The target is the GAF domain of ethylene receptor 2 from Oryza sativa subsp. japonica.

Target sequence: DRHTILYTTMVELSKTLELQNCAVWMPSESGSEMILTHQLRQMETEDSNSLSIAMDNPDVLEIKATKDAKVLAADSALGIASRGKLEAGPVAAIRMPMLKASNFKGGTPEVMETSYAILVLVLPEDGSLGWGEEELEIVEVVADQVAVAL

Starting minibinder sequence: SDEFEKILREHFDDEILEKIFFILKVISKYGPRNGRFIRRLNEALKELEEAEEDEEKKEKIIRRIRRITKKVGEILRALFNNFPPFREILRNQ

Computed backbone of the complex, before any changes:
């Protein structure tokens, strides 16, 4: 189950990296916007039960264009939307491709990218932790391996 | 390789080695051969060789790799316990 895998991943990353919050965004059916589909901490989303961000938002475009985890400004649109009302520290985001094994025998190998999610990770307001290369590497390895399971 | 494994055994205890090899097995199955973890591990081993006389620097490098390895290994193993596709990685190469 895709939602269970994503939720479990958010929980494990949050425990390991001591995150304040974690959110998953997915493209809408029309492809016009990113929709918040999962969030680890609900209380900050009271006003925004159906939060969305336009697909052409610069933060969204940046994350879509790379395989790397990227640190975002705490006041970025994606960062603000992912943390809710909390005063939060640095934010990182990464694109997780959703890969599907093909059972079709024509030329195509067993794995194809059918869609994607953006995982947003929020550190606590205490800036002493920050996003170091070690933390980003952990996020990248985990995201790459979760993508195959989705 | 045997040489790679010998170097790792020189610097890391069995607990961390088990996690390193588990992560490498997962990456080899589903990721590119030159993944970020592999590249960083190789860079760390080179730095350990270059800092042969500077024990303080060596200890920092070892602690960094130990921390990354432990955290990644724990997450991936937790995912394995919950999802069948990840369990296939443990069976064999």
């Amino acid at each position: 189950d895709r939602h269970t895998i994503l939720y479990t991943t958010m929980v494990e990353l949050s425990k390991t990296l001591e995150l304040q919050n974690c959110a998953v965004w997915m493209p809408s059916e029309s492809g016009s916007e990113m929709i918040l589909t999962h969030q680890l901490r609900q209380m900050e989303t009271e006003d925004s039960n159906s939060l969305s961000i336009a697909m052409d938002n610069p933060d969204v475009l940046e994350i879509k264009a790379t395989k790397d985890a990227k640190v975002l400004a705490a006041d970025s649109a994606l960062g603000i939307a992912s943390r809710g009302k909390l005063e939060a520290g640095p934010v990182a985001a990464i694109r997780m491709p959703m890969l599907k094994a093909s059972n079709f025998k024509g030329g195509t190998p067993e794995v194809m990218e059918t869609s994607y999610a953006i995982l947003v990770l929020v550190l606590p307001e205490d800036g002493s932790l920050g996003w170091g290369e070690e933390e980003l590497e952990i996020v990248e390895v985990v995201a790459d391996q979760v993508a195959v399971a989705l | 390789s045997d040489e790679f494994e010998k170097i790792l055994r020189e610097h890391f205890d069995d607990e961390i080695l088990e996690k390193i090899f588990f992560i490498l097995k997962v990456i080899s199955k589903y990721g590119p051969r030159n993944g970020r973890f592999i590249r960083r591990l190789n860079e760390a081993l080179k730095e350990l060789e270059e800092a042969e006389e500077d024990e303080e620097k060596k200890e920092k490098i070892i602690r960094r790799i130990r921390r990354i390895t432990k955290k990644v290994g724990e997450i991936l193993r937790a995912l394995f316990n919950n999802f069948p596709p990840f369990r296939e990685i443990l069976r064999n190469q």

Every structure and binding change below is a computational prediction for that variant, not a measurement.

The first trial, L76T, is predicted to leave the stability of the complex essentially unchanged. Leu76, in the binder's fourth helix, rests against target Gln145, whereas the smaller, polar threonine forms a hydrogen bond with it. The new bond may simply offset the lost packing. The starting design remains the incumbent, the best design so far.

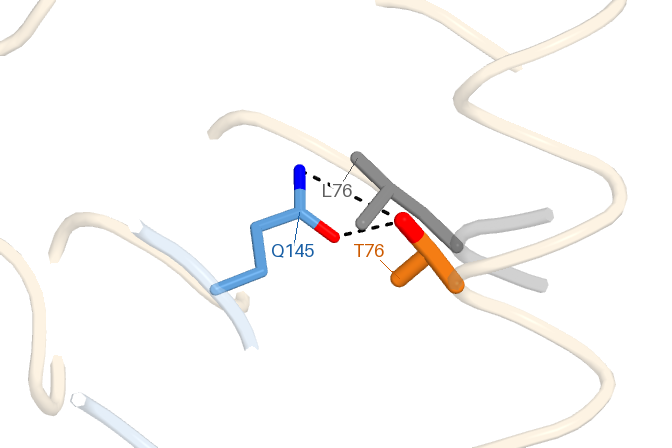
L76T beside target Gln145, with the old side chain in gray, the new one in orange and target residues in blue. Each close-up shows one of several predicted models, with close polar atoms joined by dashes; some don't hold up in repeat predictions, and the text doesn't count them.

Y30M, in the binder's second helix, is expected to enhance affinity. Tyr30 contacts target Val148, and methionine keeps that contact while also reaching Gln145. A flexible, nonpolar chain may fit this stretch of target helix better than a rigid ring. Elsewhere, binder Phe37 settles against target Val141 and binder Arg40 forms a salt bridge with target Glu140. The variant becomes the incumbent.

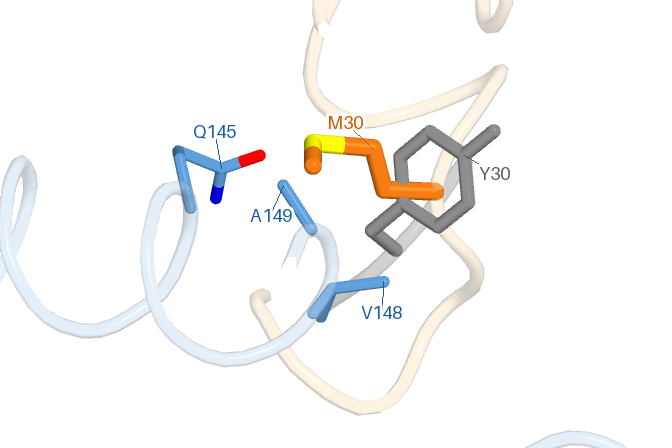
Y30M with target Gln145, Val148 and Ala149.

The replacement R36K makes no appreciable difference to predicted affinity. From the binder's third helix, Arg36 forms salt bridges with target Asp68, Glu140 and Asp144 and a hydrogen bond to the backbone of target Lys67. Lysine retains the bridges to Asp68 and Glu140, touches Val141 and bonds to Asp144 through its own backbone. This acidic patch appears to accept either basic side chain, and Arg36 stays.

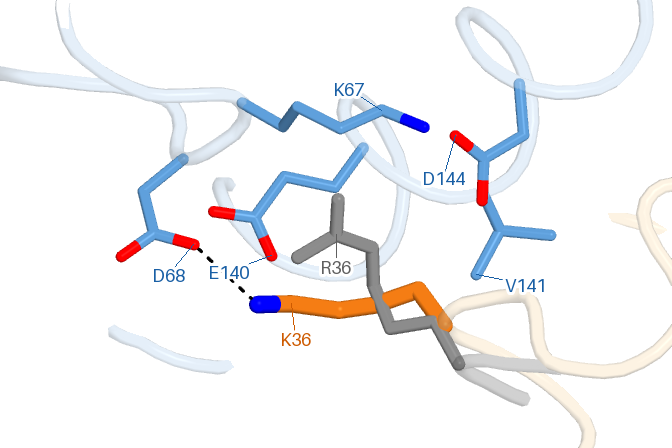
R36K with target Lys67, Asp68, Glu140, Val141 and Asp144.

Together, P32N and A78G are predicted to stabilize the complex. Pro32, in a binder loop, has no persistent contact with the target, but asparagine offers an amide that hydrogen-bonds to target Gln145. In the fourth helix, glycine gives up most of the contact that Ala78 makes with target Glu12. The new bond is a plausible source of the gain, although neither replacement is tested alone. Both are carried forward.

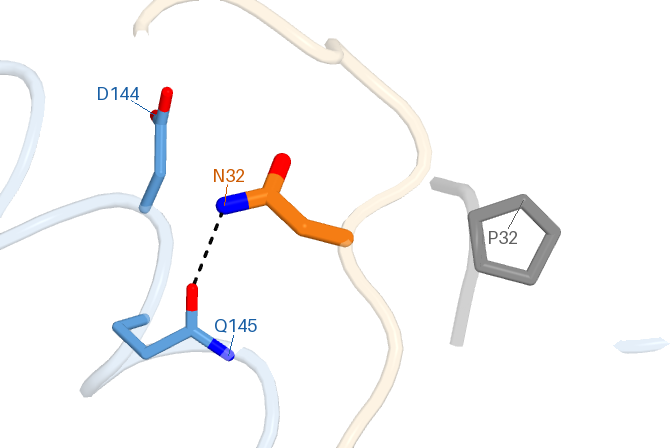
P32N near target Asp144 and Gln145, with the old binder superimposed on the new pose.

The next trial combines N34A with L79F and is expected to reduce affinity sharply. Binder Asn34 lies in the loop and hydrogen-bonds to target Asp144, a contact that alanine loses entirely. Binder Leu79, in the fourth helix, sits against target Thr8, Thr9 and Glu12; phenylalanine keeps Thr8 but otherwise turns to Ile5 and Ala149. The bond from binder Asn32 to target Gln145 also disappears. A weakened loop, an ill-fitting ring or both could be responsible, and the incumbent is kept.

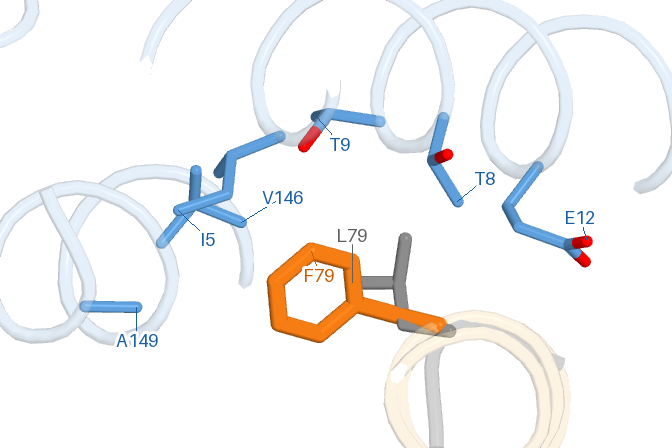
L79F with target Ile5, Thr8, Thr9, Glu12, Val146 and Ala149.

R33F with V72Y is predicted to destabilize the complex severely. Arg33, in the binder loop, only grazes target Val111, and phenylalanine finds no lasting partner. Val72, in the fourth helix, fits against the hydrophobic target residues Ile138, Val141 and Val142. Tyrosine gains a hydrogen bond to Gln145 but leaves Ile138, while binder Ile68 loses touch with target Glu134 and Ile138. The ring may be too large for this site, though a contribution from R33F cannot be excluded. Neither replacement is retained.

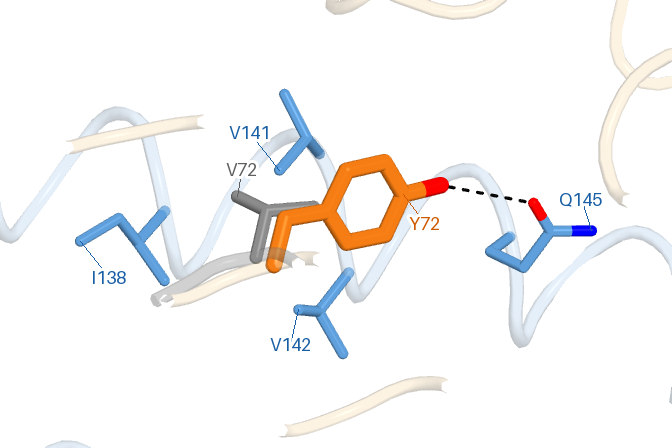
V72Y with target Ile138, Val141, Val142 and Gln145.

R36K, now made in the incumbent that carries Asn32 and Gly78, is again expected to have little effect on affinity. This time lysine forms none of arginine's salt bridges. It keeps the bond to the backbone of target Lys67, lies along Glu140, Val141 and Asp144, and bonds to Asp144 through its own backbone. Binder Asn32 also gains a hydrogen bond to target Asp144, which may help compensate. The incumbent is unchanged.

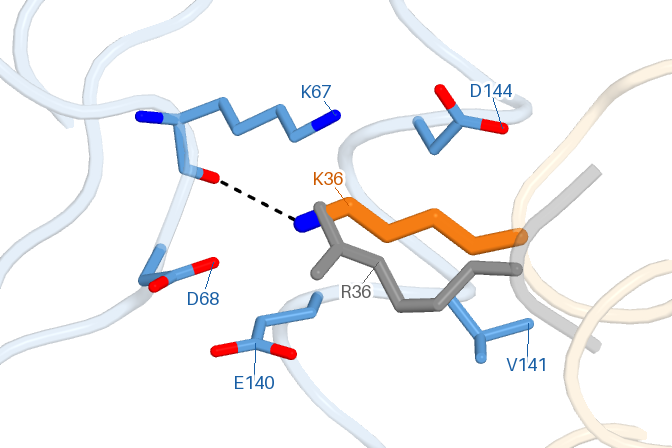
R36K in the Asn32 and Gly78 background, with target Lys67, Asp68, Glu140, Val141 and Asp144.

With R36M, predicted stability stays about level. Uncharged methionine loses the salt bridges and the bond to target Lys67, yet it covers target Glu140, Val141 and Asp144 and makes the same backbone bond as lysine. Taken together, the variants at binder position 36 suggest that a long side chain can serve here without a positive charge, perhaps because exposed ion pairs gain little over contact with water. Arg36 remains in place.

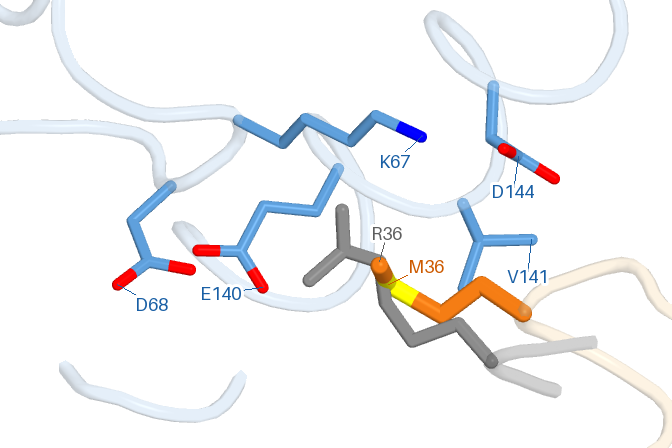
R36M with target Lys67, Asp68, Glu140, Val141 and Asp144.

A large drop in affinity is predicted for I27N combined with I75H. Ile27, in the binder's second helix, only brushes target Gln145; asparagine hydrogen-bonds to it, while binder Asn32 loses its own bond to that residue. In the fourth helix, histidine touches the same target residues as Ile75: Glu12, Leu13, Thr16 and Val142. The contacts alone therefore do not explain the size of the loss. Placing a polar ring against Leu13 and Val142 may be costly, as may making position 27 polar. The pair is discarded.

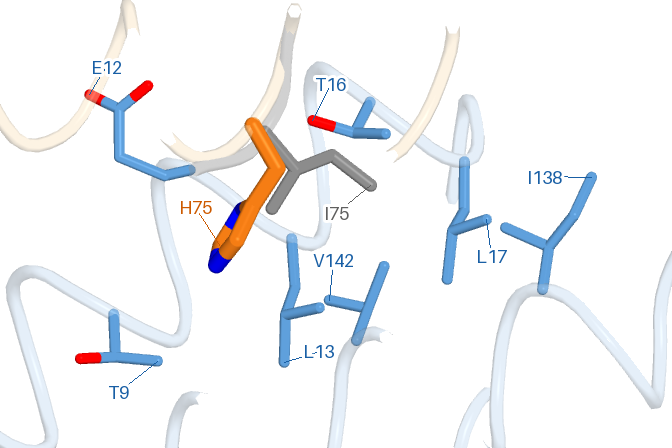
I75H with target Thr9, Glu12, Leu13, Thr16, Leu17, Ile138 and Val142.

R64K is expected neither to enhance nor to reduce affinity appreciably. Arg64, in the binder's fourth helix, leans on target Glu134 and forms a salt bridge with Glu137. Lysine preserves the first contact and pairs with Glu133 instead. With several glutamates close together, one partner seems about as good as another. The incumbent keeps Arg64.

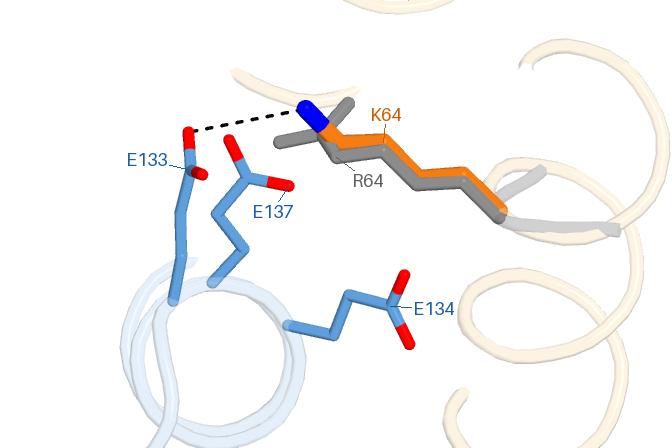
R64K with target Glu133, Glu134 and Glu137.

Pairing N34T with L76M is predicted to destabilize the complex. Threonine, although polar, does not reproduce the contact between binder Asn34 and target Asp144. Methionine meets target Gln145 more fully than Leu76, which by now makes only slight contact, but binder Val72 loses target Val142. Both trials that remove Asn34 fare worse, which points to a role for its hydrogen bond, although each includes another replacement. The incumbent stands.

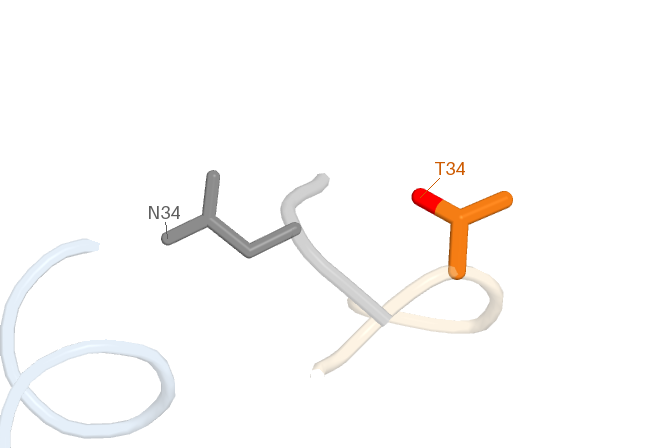
N34T, with the old binder superimposed on the new pose and no target residue near enough to be drawn.

I68R and I75A, both in the binder's fourth helix, are expected to reduce affinity greatly. Ile68 spans target Glu134, Glu137 and Ile138, whereas arginine touches only Glu134 and forms no salt bridge despite its acidic surroundings. Alanine gives up the hold of Ile75 on target Glu12, Leu13, Thr16 and Val142, leaving only faint contact with Thr16 and Ile138. The binder shifts on the target, and its Phe37 leaves target Val141. Lost hydrophobic packing is the likely cause, though the share of each replacement is unknown. Both isoleucines are kept.

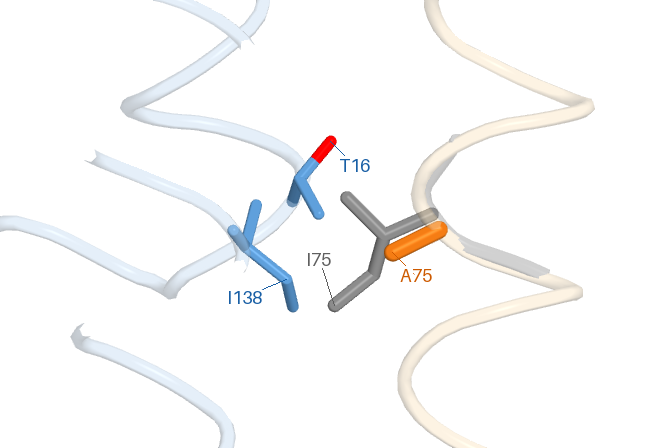
I75A near target Thr16 and Ile138, with the old binder superimposed on the new pose.

The combination of A44Y and R67Y is predicted to stabilize the complex. Ala44, in the binder's third helix, makes no sustained contact, but tyrosine reaches target Glu137, resting against it and forming a hydrogen bond. In the fourth helix, Arg67 forms salt bridges with target Glu134 and Glu135. Tyrosine instead lies against both and against Ile138, and hydrogen-bonds to Glu135, while binder Arg64 takes up a salt bridge with Glu134. Tyrosine may suit this region because its ring covers surface while its hydroxyl satisfies a carboxylate. The gain belongs to the pair, and both enter the incumbent.

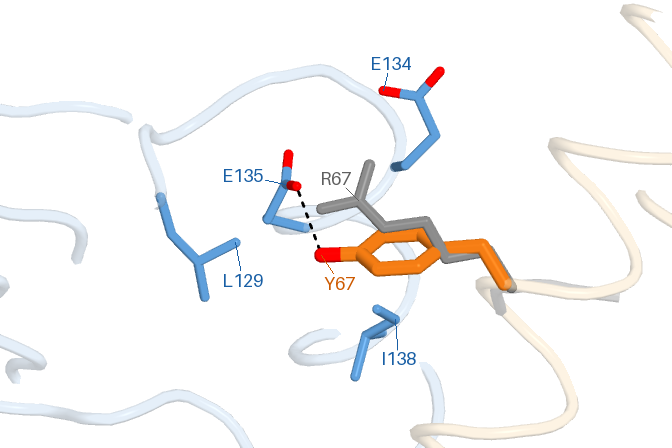
R67Y with target Leu129, Glu134, Glu135 and Ile138.

Affinity is expected to hold roughly steady with R40I and P85A. Isoleucine preserves the packing of binder Arg40 against target Glu137 but cannot form its salt bridges with Glu137 and Glu140. Position 85, in the binder's fifth helix, has no stable target contact as either proline or alanine. As at position 36, the charge appears dispensable, unless P85A masks a loss. Neither replacement is adopted.

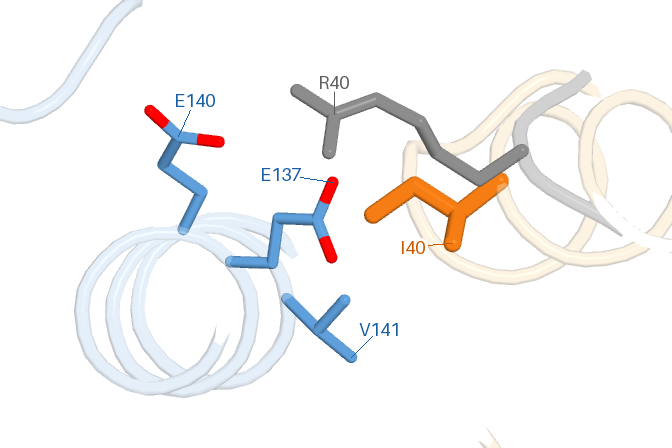
R40I with target Glu137, Glu140 and Val141.

L76F brings no clear change in the predicted stability of the complex. Phenylalanine contacts target Val142 and Gln145, where binder Leu76 only skims the latter, but neighboring Ile75 loses touch with target Leu13. Along with L76T, this suggests that the position tolerates varied side chains without profiting from them. Leu76 stays.

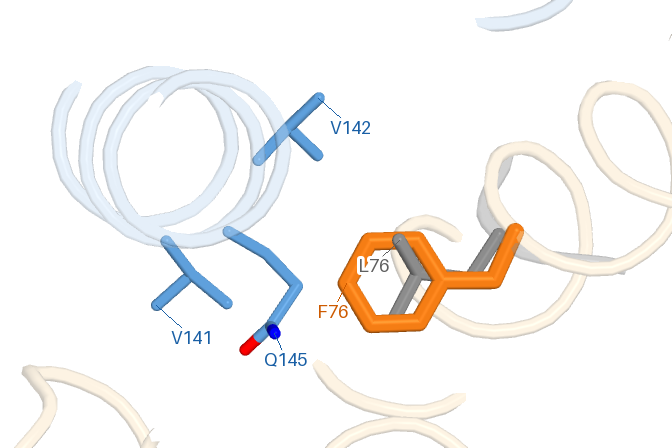
L76F with target Val141, Val142 and Gln145.

The best design overall carries Y30M, P32N, A44Y, R67Y and A78G. It is predicted to form a far more stable complex than the starting design, and its interface is modelled with confidence.

Final sequence: SDEFEKILREHFDDEILEKIFFILKVISKMGNRNGRFIRRLNEYLKELEEAEEDEEKKEKIIRRIRYITKKVGEILRGLFNNFPPFREILRNQ

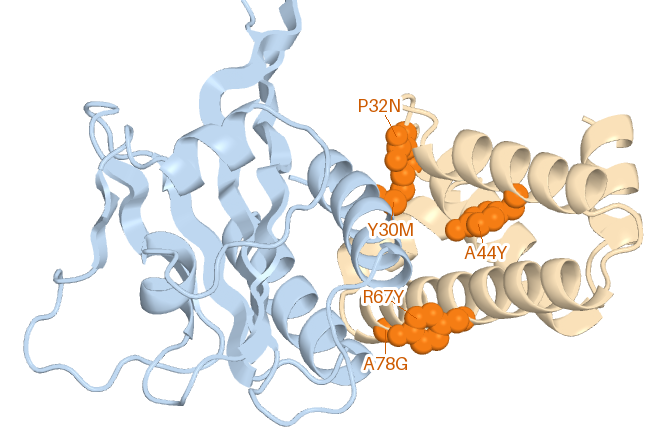
The whole final complex, with the target in pale blue, the binder in pale orange and side chains that differ from the start as orange spheres.

Against this target, the predictions favor aliphatic side chains along the binder's fourth helix: Ile68 on target Ile138, Val72 on Ile138, Val141 and Val142, Ile75 on Leu13, Thr16 and Val142, and Leu79 on Thr8 and Thr9. Binder Phe37, Phe83 and Phe86 extend this surface over target Val141, Ile5 and Ala149, respectively. Around it, the favored residues are a flexible, nonpolar Met30 against target Gln145 and Val148, loop asparagines at 32 and 34 bonding to Gln145 and Asp144, and tyrosines at 44 and 67 bonding to Glu137 and Glu135.

Individual salt bridges from binder positions 36, 40 and 64 appear exchangeable or dispensable, and position 76 is permissive. The changes to avoid, all inferred from paired replacements, are aromatic rings at 72 or 79, a charge at 68, a polar or very small side chain at 75, and removal of Asn34.